Nanobody recognition of a Bacillus DUF2922 protein

A phenylalanine on a beta strand, beside the isoleucines of a neighbouring helix, marks the site considered here on the DUF2922 domain-containing protein from Bacillus. All structures and effects on binding come from computed models of the complex, and none is measured.

Target sequence: MKKFRVIFNFDKENSKTLLIKSASIEDISEEIINSSNRWFTHIDEKGVGTVIQLGNVNSFNVIEYKSL

Starting nanobody: QVQLQESGGGLVQAGGSLRLSCAASGRTFSLASMGWFRKAPGKEREFVAAIRLSSGRTYYADSVKGRFAFSRDNAKNTVYLQMNSLKPEDTAVYYCVANDAIALRLENENVYEYWGQGTQVTVSS

Folding the sequences together gives this model.
Amino acid sequence: MKKFRVIFNFDKENSKTLLIKSASIEDISEEIINSSNRWFTHIDEKGVGTVIQLGNVNSFNVIEYKSL
Amino acid sequence: QVQLQESGGGLVQAGGSLRLSCAASGRTFSLASMGWFRKAPGKEREFVAAIRLSSGRTYYADSVKGRFAFSRDNAKNTVYLQMNSLKPEDTAVYYCVANDAIALRLENENVYEYWGQGTQVTVSS
Repeated sequence: MKKFRVIFNFDKENSKTLLIKSASIEDISEEIINSSNRWFTHIDEKGVGTVIQLGNVNSFNVIEYKSL
Repeated sequence: QVQLQESGGGLVQAGGSLRLSCAASGRTFSLASMGWFRKAPGKEREFVAAIRLSSGRTYYADSVKGRFAFSRDNAKNTVYLQMNSLKPEDTAVYYCVANDAIALRLENENVYEYWGQGTQVTVSS
């Protein structure tokens, strides 16, 4: 499992970034694409949940997160 | 940061074919989505086709599905639109578009940051 910064772009001025564990860029990208008219839910390591309404998301970026 | 240059437009008889090309230059390594839109006189700009570059999966407007084929050449930062069985209704200026992010709303022109100058396609009866 690798960590990815996933940036959800609602418009030019508004975005939300999550750190998500996934096997690959392709796996997390397909999960988001296949859920595009629904909610995306993520619970972080501290148990904090985030819900993103993907119907309001125009685009997203996936960047592999690597600590130095 | 990315420049797009279309080519391959022209005049063709109905039932004919054309192949549009779009060459990308600049910071192309960051591109995640590319596509084509068209603008006909008296009509709103409309979505034609798009590709998500990571998966290579292509998407088409219903009006062109089965007639148009989107493809890419990764080595040359170039995408193509093969247009077959052309109709007078396909007459438009065709714009290549691109974005650094993976498009969820593929048909929404506001997703795409980079736009080419456009190439005229004219289909005569």

The nanobody's CDR3 loop pairs with the target strand through backbone hydrogen bonds to N58 and F60, while CDR2 meets the helix at I33. Changes are always in the binder, at positions 52 to 59 in CDR2 or 99 to 113 in CDR3, and the residues contacted are always the target's. The starting nanobody is the first working design.

The first design changes R to G at position 52, which rests on I33, and I to V at 102, which lies against F60. Predicted binding drops. G52 makes no steady contact, V102 touches I33 and F60, and binder R105 loses its hydrogen bonds to S36 and L54. Either truncation could be responsible.

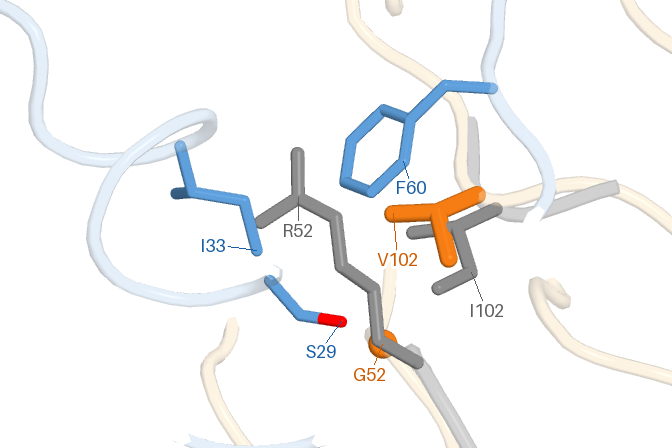
I to V at 102 and R to G at 52 beside target S29, I33 and F60, with old side chains gray, new ones orange and target residues blue. Throughout, dashed lines are the polar contacts of just the one model drawn; the discussion ignores those that don't recur across predictions.

If the binder takes on A to V at position 101, against S59 and F60, and V to G at 111, against N58, its engagement will likely be severely impaired. No reliable pose emerges. Crowding at 101 and lost packing at 111 are both plausible.

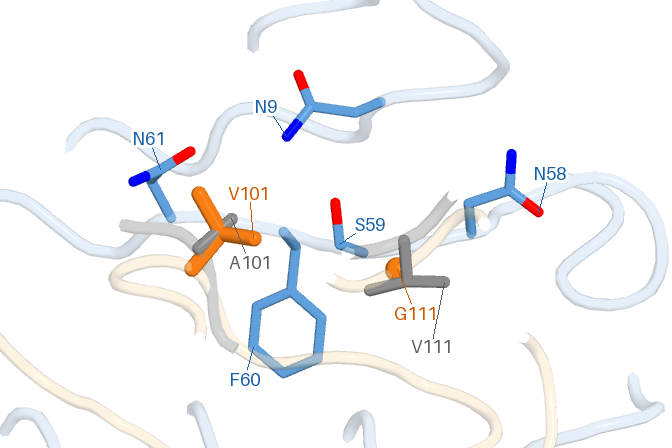
A to V at 101 and V to G at 111 near target N58, S59 and F60.

Swap S to N at position 55, which grazes E30, and A to H at 103, which grazes N58 and S59, and the nanobody is predicted to bind far more weakly. Its placement becomes uncertain, perhaps because histidine is too bulky beside the strand.

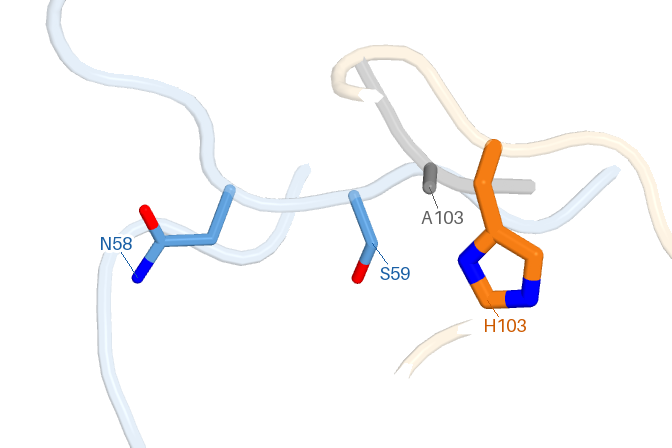
A to H at 103 beside target N58 and S59.

Another design changes A to T at position 103, beside the strand, and L to V at 104, which sits among I32, I33, V57 and F60. Modelled binding falls sharply, leaving no dependable structure. Valine may be too short for this hydrophobic patch, though threonine could share the blame.

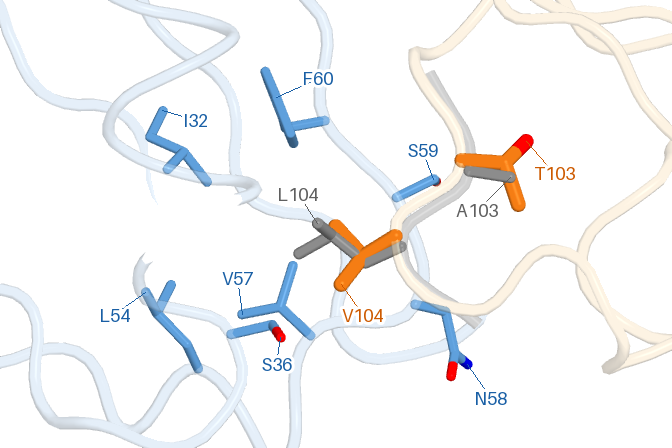
L to V at 104 and A to T at 103 near target I32, V57 and F60.

With N to R at position 108, which brushes N58, and N to S at 110, which has no steady partner, engagement is expected to be preserved. Both new side chains hydrogen bond to N58, possibly only replacing bonds to water. Neither change is kept.

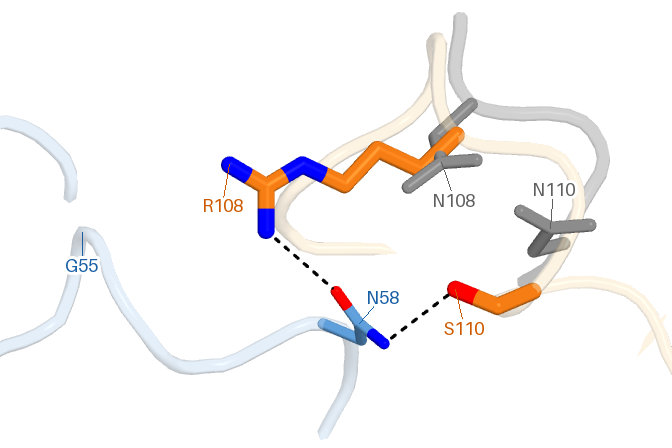
N to R at 108 and N to S at 110 near target G55 and N58.

Swap R to K at position 52, on I33, and R to T at 105, which bonds to the backbone of S36, L54 and N58, and the prediction is a much weaker binder. The pose is unresolved, so the loss of arginine's reach is only a tentative explanation.

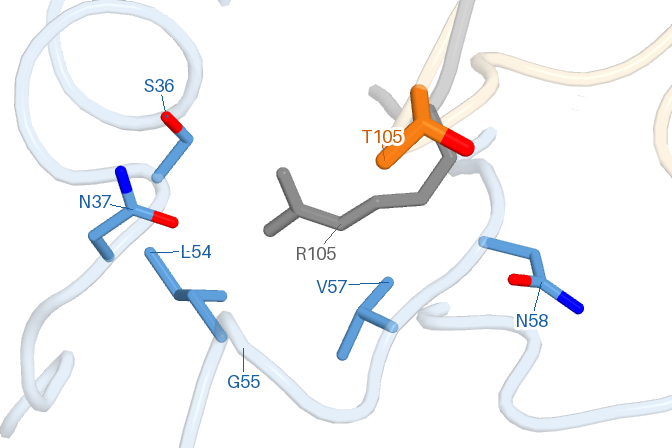
R to T at 105, laid onto the earlier design's pose, near target S36, L54 and N58.

The next design changes N to K at position 108, lightly touching N58, and E to P at 109, which has no steady contact. Predicted binding rises, and this becomes the working design. K108 hydrogen bonds to N58, while binder R105 settles against N58 and releases L54. P109 finds no partner but may stiffen the loop.

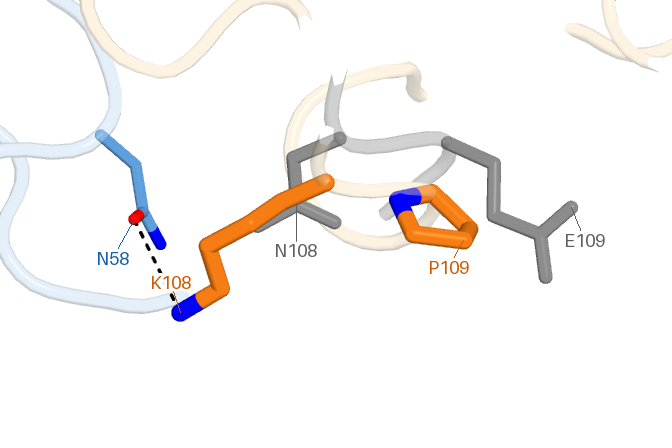
N to K at 108 and E to P at 109 near target N58.

If the binder takes on V to I at position 111, against N58, with E to Y at 107 and E to D at 113, both without steady contacts, engagement will likely be impaired. I111 still meets N58 and D113 grazes K12, but binder A101 leaves F60, which may explain the decline.

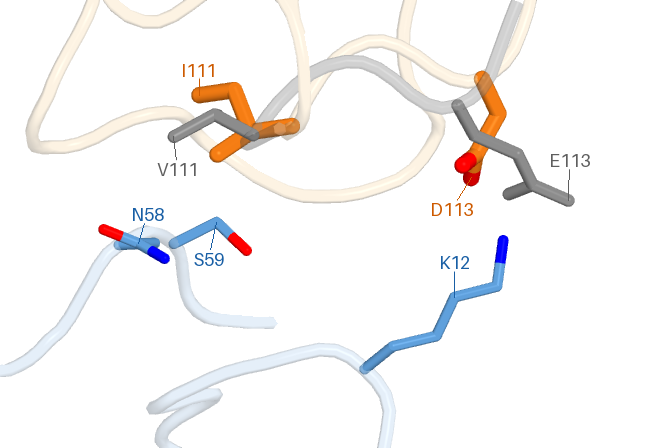
V to I at 111 and E to D at 113 near target K12 and N58.

Swap R to W at position 52, I to L at 102 and A to H at 103, which adjoin I33, F60 and N58 respectively, and the modelled binder is far weaker. It cannot be placed reliably. Histidine is again a suspect, though its effect is not isolated.

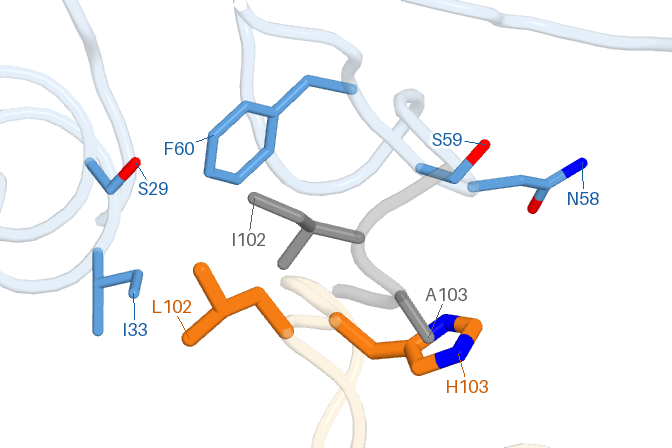
I to L at 102 and A to H at 103 near target I33, N58 and F60.

A further design changes S to N at position 55, now without steady contact, and N to S at 110, which skims N58. Computed binding rises, and both changes are carried forward. N55 hydrogen bonds to E30 on the helix, the likelier source of the gain since S110 still only skims N58.

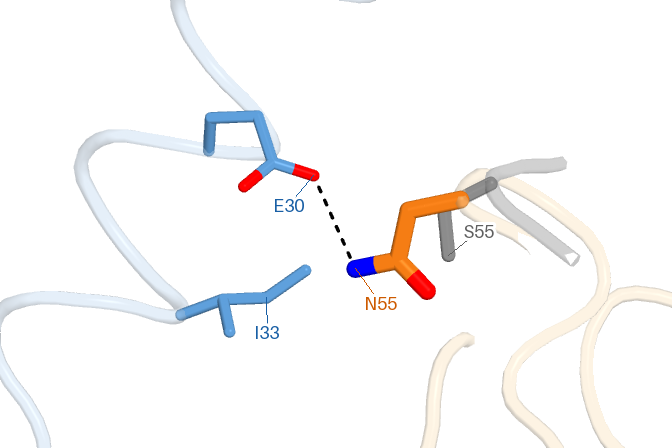
S to N at 55 near target E30 and I33.

With N to I at position 55, bonded to E30, and R to Q at 105, lying along N58, engagement will likely be preserved. I55 leans on E26, while Q105 keeps the pairing with N58 and bonds to the backbone of L54 and V57. Gains may offset losses, and the working design stands.

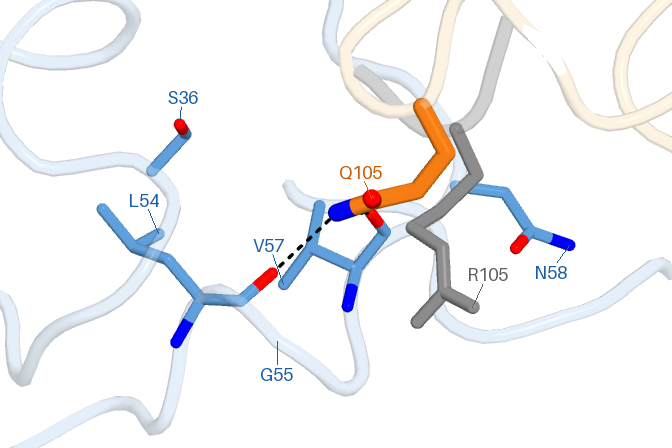
R to Q at 105 near target L54, V57 and N58.

Swap R to V at position 52, on I33, N to L at 55, bonded to E30, and N to I at 99, grazing S59, and the prediction is a stronger binder. This becomes the working design. L55 lies across E26 and E30, a helical turn apart, probably using their nonpolar stems. V52 lets go of I33, I99 still grazes S59, and binder R57 gains a hydrogen bond to N34. A better fit along the helix is the likely benefit.

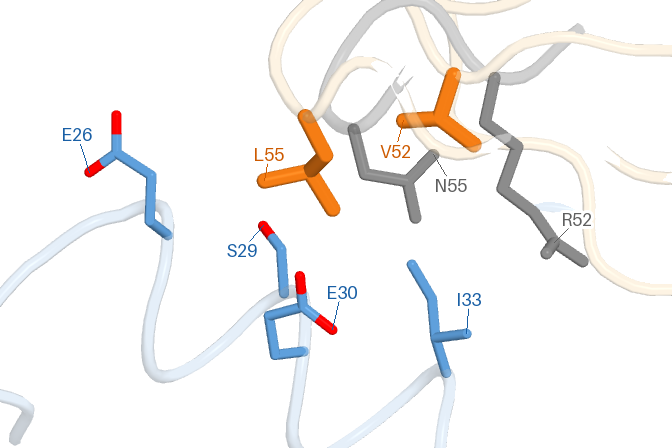
N to L at 55 and R to V at 52 near target E26, E30 and I33.

The following design changes L to R at position 55, on E26 and E30, A to V at 103, beside the strand, and L to Y at 104, among I33, V57 and F60. Predicted binding drops steeply. R55 keeps only E26, and Y104 meets I32, I33 and L54 but leaves V57 and F60, suggesting that the ring cannot sit where leucine does.

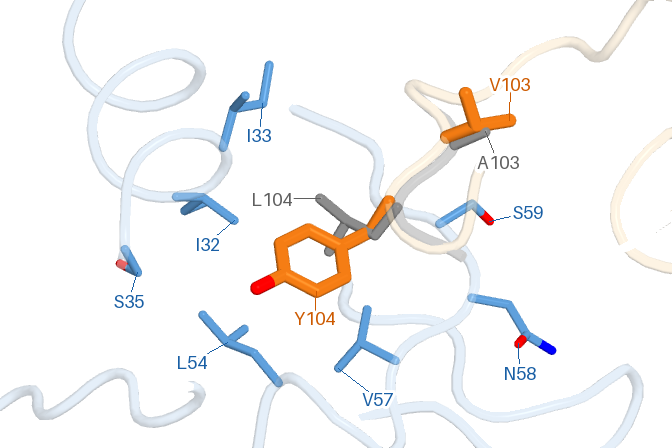
L to Y at 104 and A to V at 103 near target I32, I33 and L54.

If the binder takes on I to N at position 102, now against both I33 and F60, and V to M at 111, on N58, engagement will likely be greatly impaired. M111 retains N58, while N102 adds a hydrogen bond to the F60 backbone but loses I33. A polar amide probably compensates poorly for hydrophobic contact.

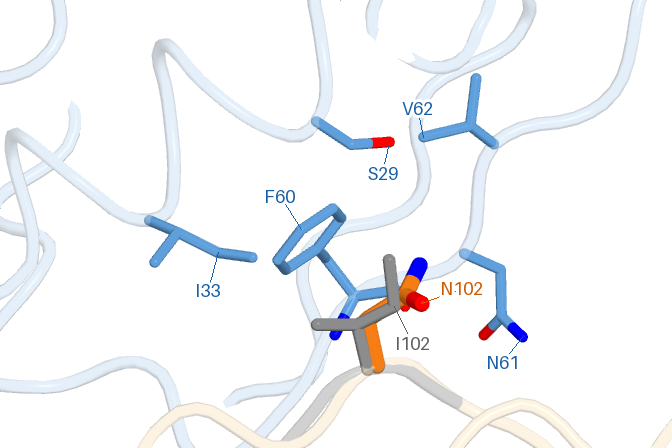
I to N at 102 near target I33 and F60.

Swap L to V at position 104, in the hydrophobic patch, and V to D at 111, on N58, and the binder is predicted to be much weaker. V104 contacts the strand but misses I33, and binder R105 loses its pairing with N58. New hydrogen bonds from D111 to N58 apparently cannot make up the difference.

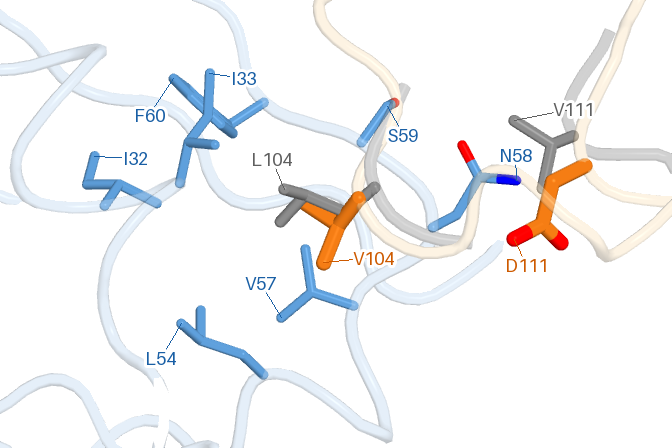
L to V at 104 and V to D at 111 near target I33, N58 and F60.

Another design changes L to G at position 55, covering E26 and E30, and I to G at 102, covering I33 and F60. Modelled binding falls heavily. Both positions lose their packing, although G102 keeps the backbone bond to F60. Strand pairing seems to need side-chain support, and glycine may also loosen the loops.

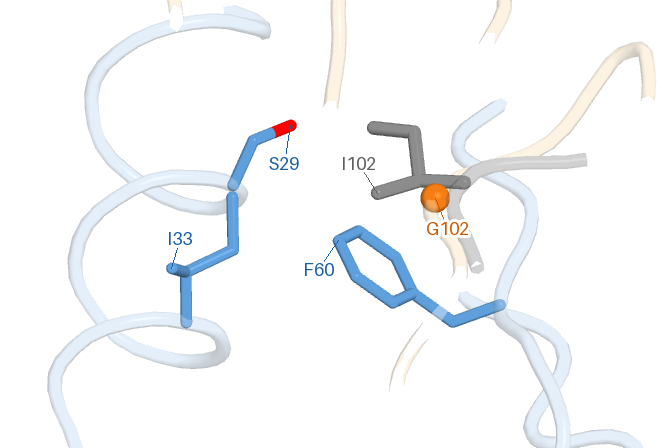
I to G at 102 near target S29, I33 and F60.

With A to N at position 103, brushing N58 and S59, and L to I at 104, on I33, V57 and F60, engagement is expected to suffer badly. N103 gains nothing, and I104 loses I33 while meeting S36 and N58. Since isoleucine matches leucine in size, branching may matter, though asparagine could also contribute.

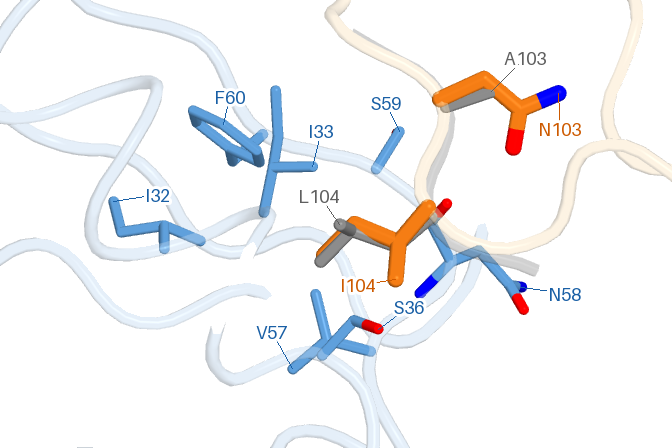
L to I at 104 and A to N at 103 near target I33, S36, N58 and F60.

Swap Y to V at position 59, which grazes I33, and D to E at 100, whose backbone bonds to N61, and predicted binding is about that of the working design, which is retained. V59 has no steady contact, and E100 keeps the bond, as expected for one made by the main chain.

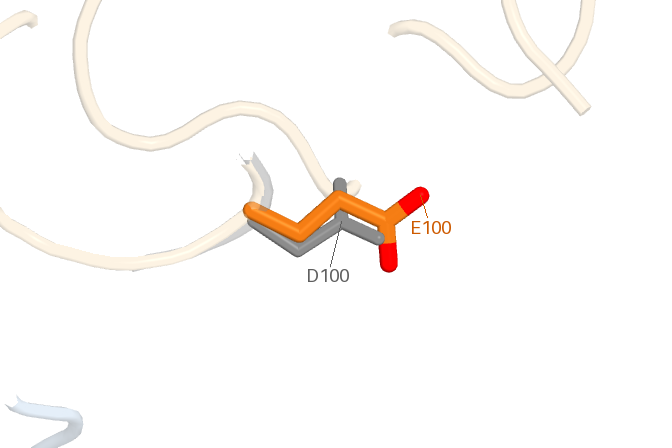
D to E at 100, with no target residue close enough to be drawn.

A further design changes A to Q at position 103, beside N58 and S59, and R to Y at 105, against V57 and N58. Computed binding drops sharply. Q103 adds no contact, and Y105 bonds to N37 and the backbone of L54 and G55. The pairing of 105 with N58 is lost, as is binder R57's bond to N34, suggesting a displaced interface.

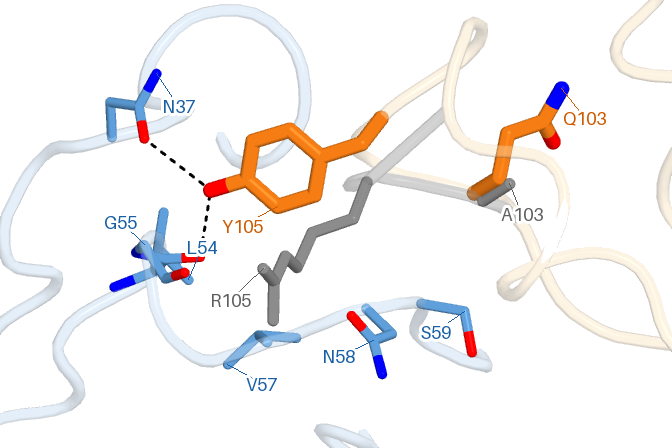
R to Y at 105 and A to Q at 103 near target N37, L54, G55 and N58.

The best design overall is therefore the working design carrying V52, L55, I99, K108, P109 and S110. Its interface is confidently modelled, and it is predicted to bind far better than the starting nanobody.

Final sequence: QVQLQESGGGLVQAGGSLRLSCAASGRTFSLASMGWFRKAPGKEREFVAAIVLSLGRTYYADSVKGRFAFSRDNAKNTVYLQMNSLKPEDTAVYYCVAIDAIALRLEKPSVYEYWGQGTQVTVSS

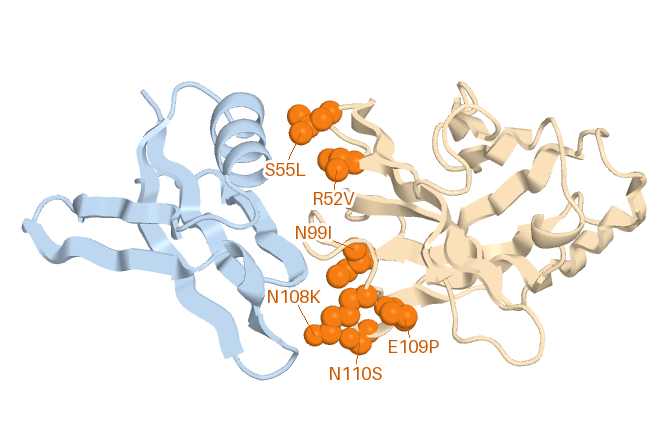
The whole final complex, with the target pale blue, the binder pale orange and side chains that differ from the start as orange spheres.

The predictions favor a CDR3 whose backbone pairs with the target strand, joining position 102 to F60 and positions 104 and 105 to N58, while hydrophobic side chains bridge to the helix. I102 and L104 both span target I33 and F60, and every design that replaces either fares worse, though always alongside other changes. Position 105 accommodates arginine or glutamine, position 100 accepts either acid, and V111 remains the preferred cover for N58. The predicted gains come around this core, in designs with leucine at 55 against E26 and E30, binder R57 bonded to N34, and lysine and proline at 108 and 109.

The models argue against enlarging the binder's A101 or A103, making 102 polar or very small, reshaping L104, or putting threonine or tyrosine at 105. Extra hydrogen bonds do not appear to repay the loss of strand pairing or of the hydrophobic bridge between strand and helix.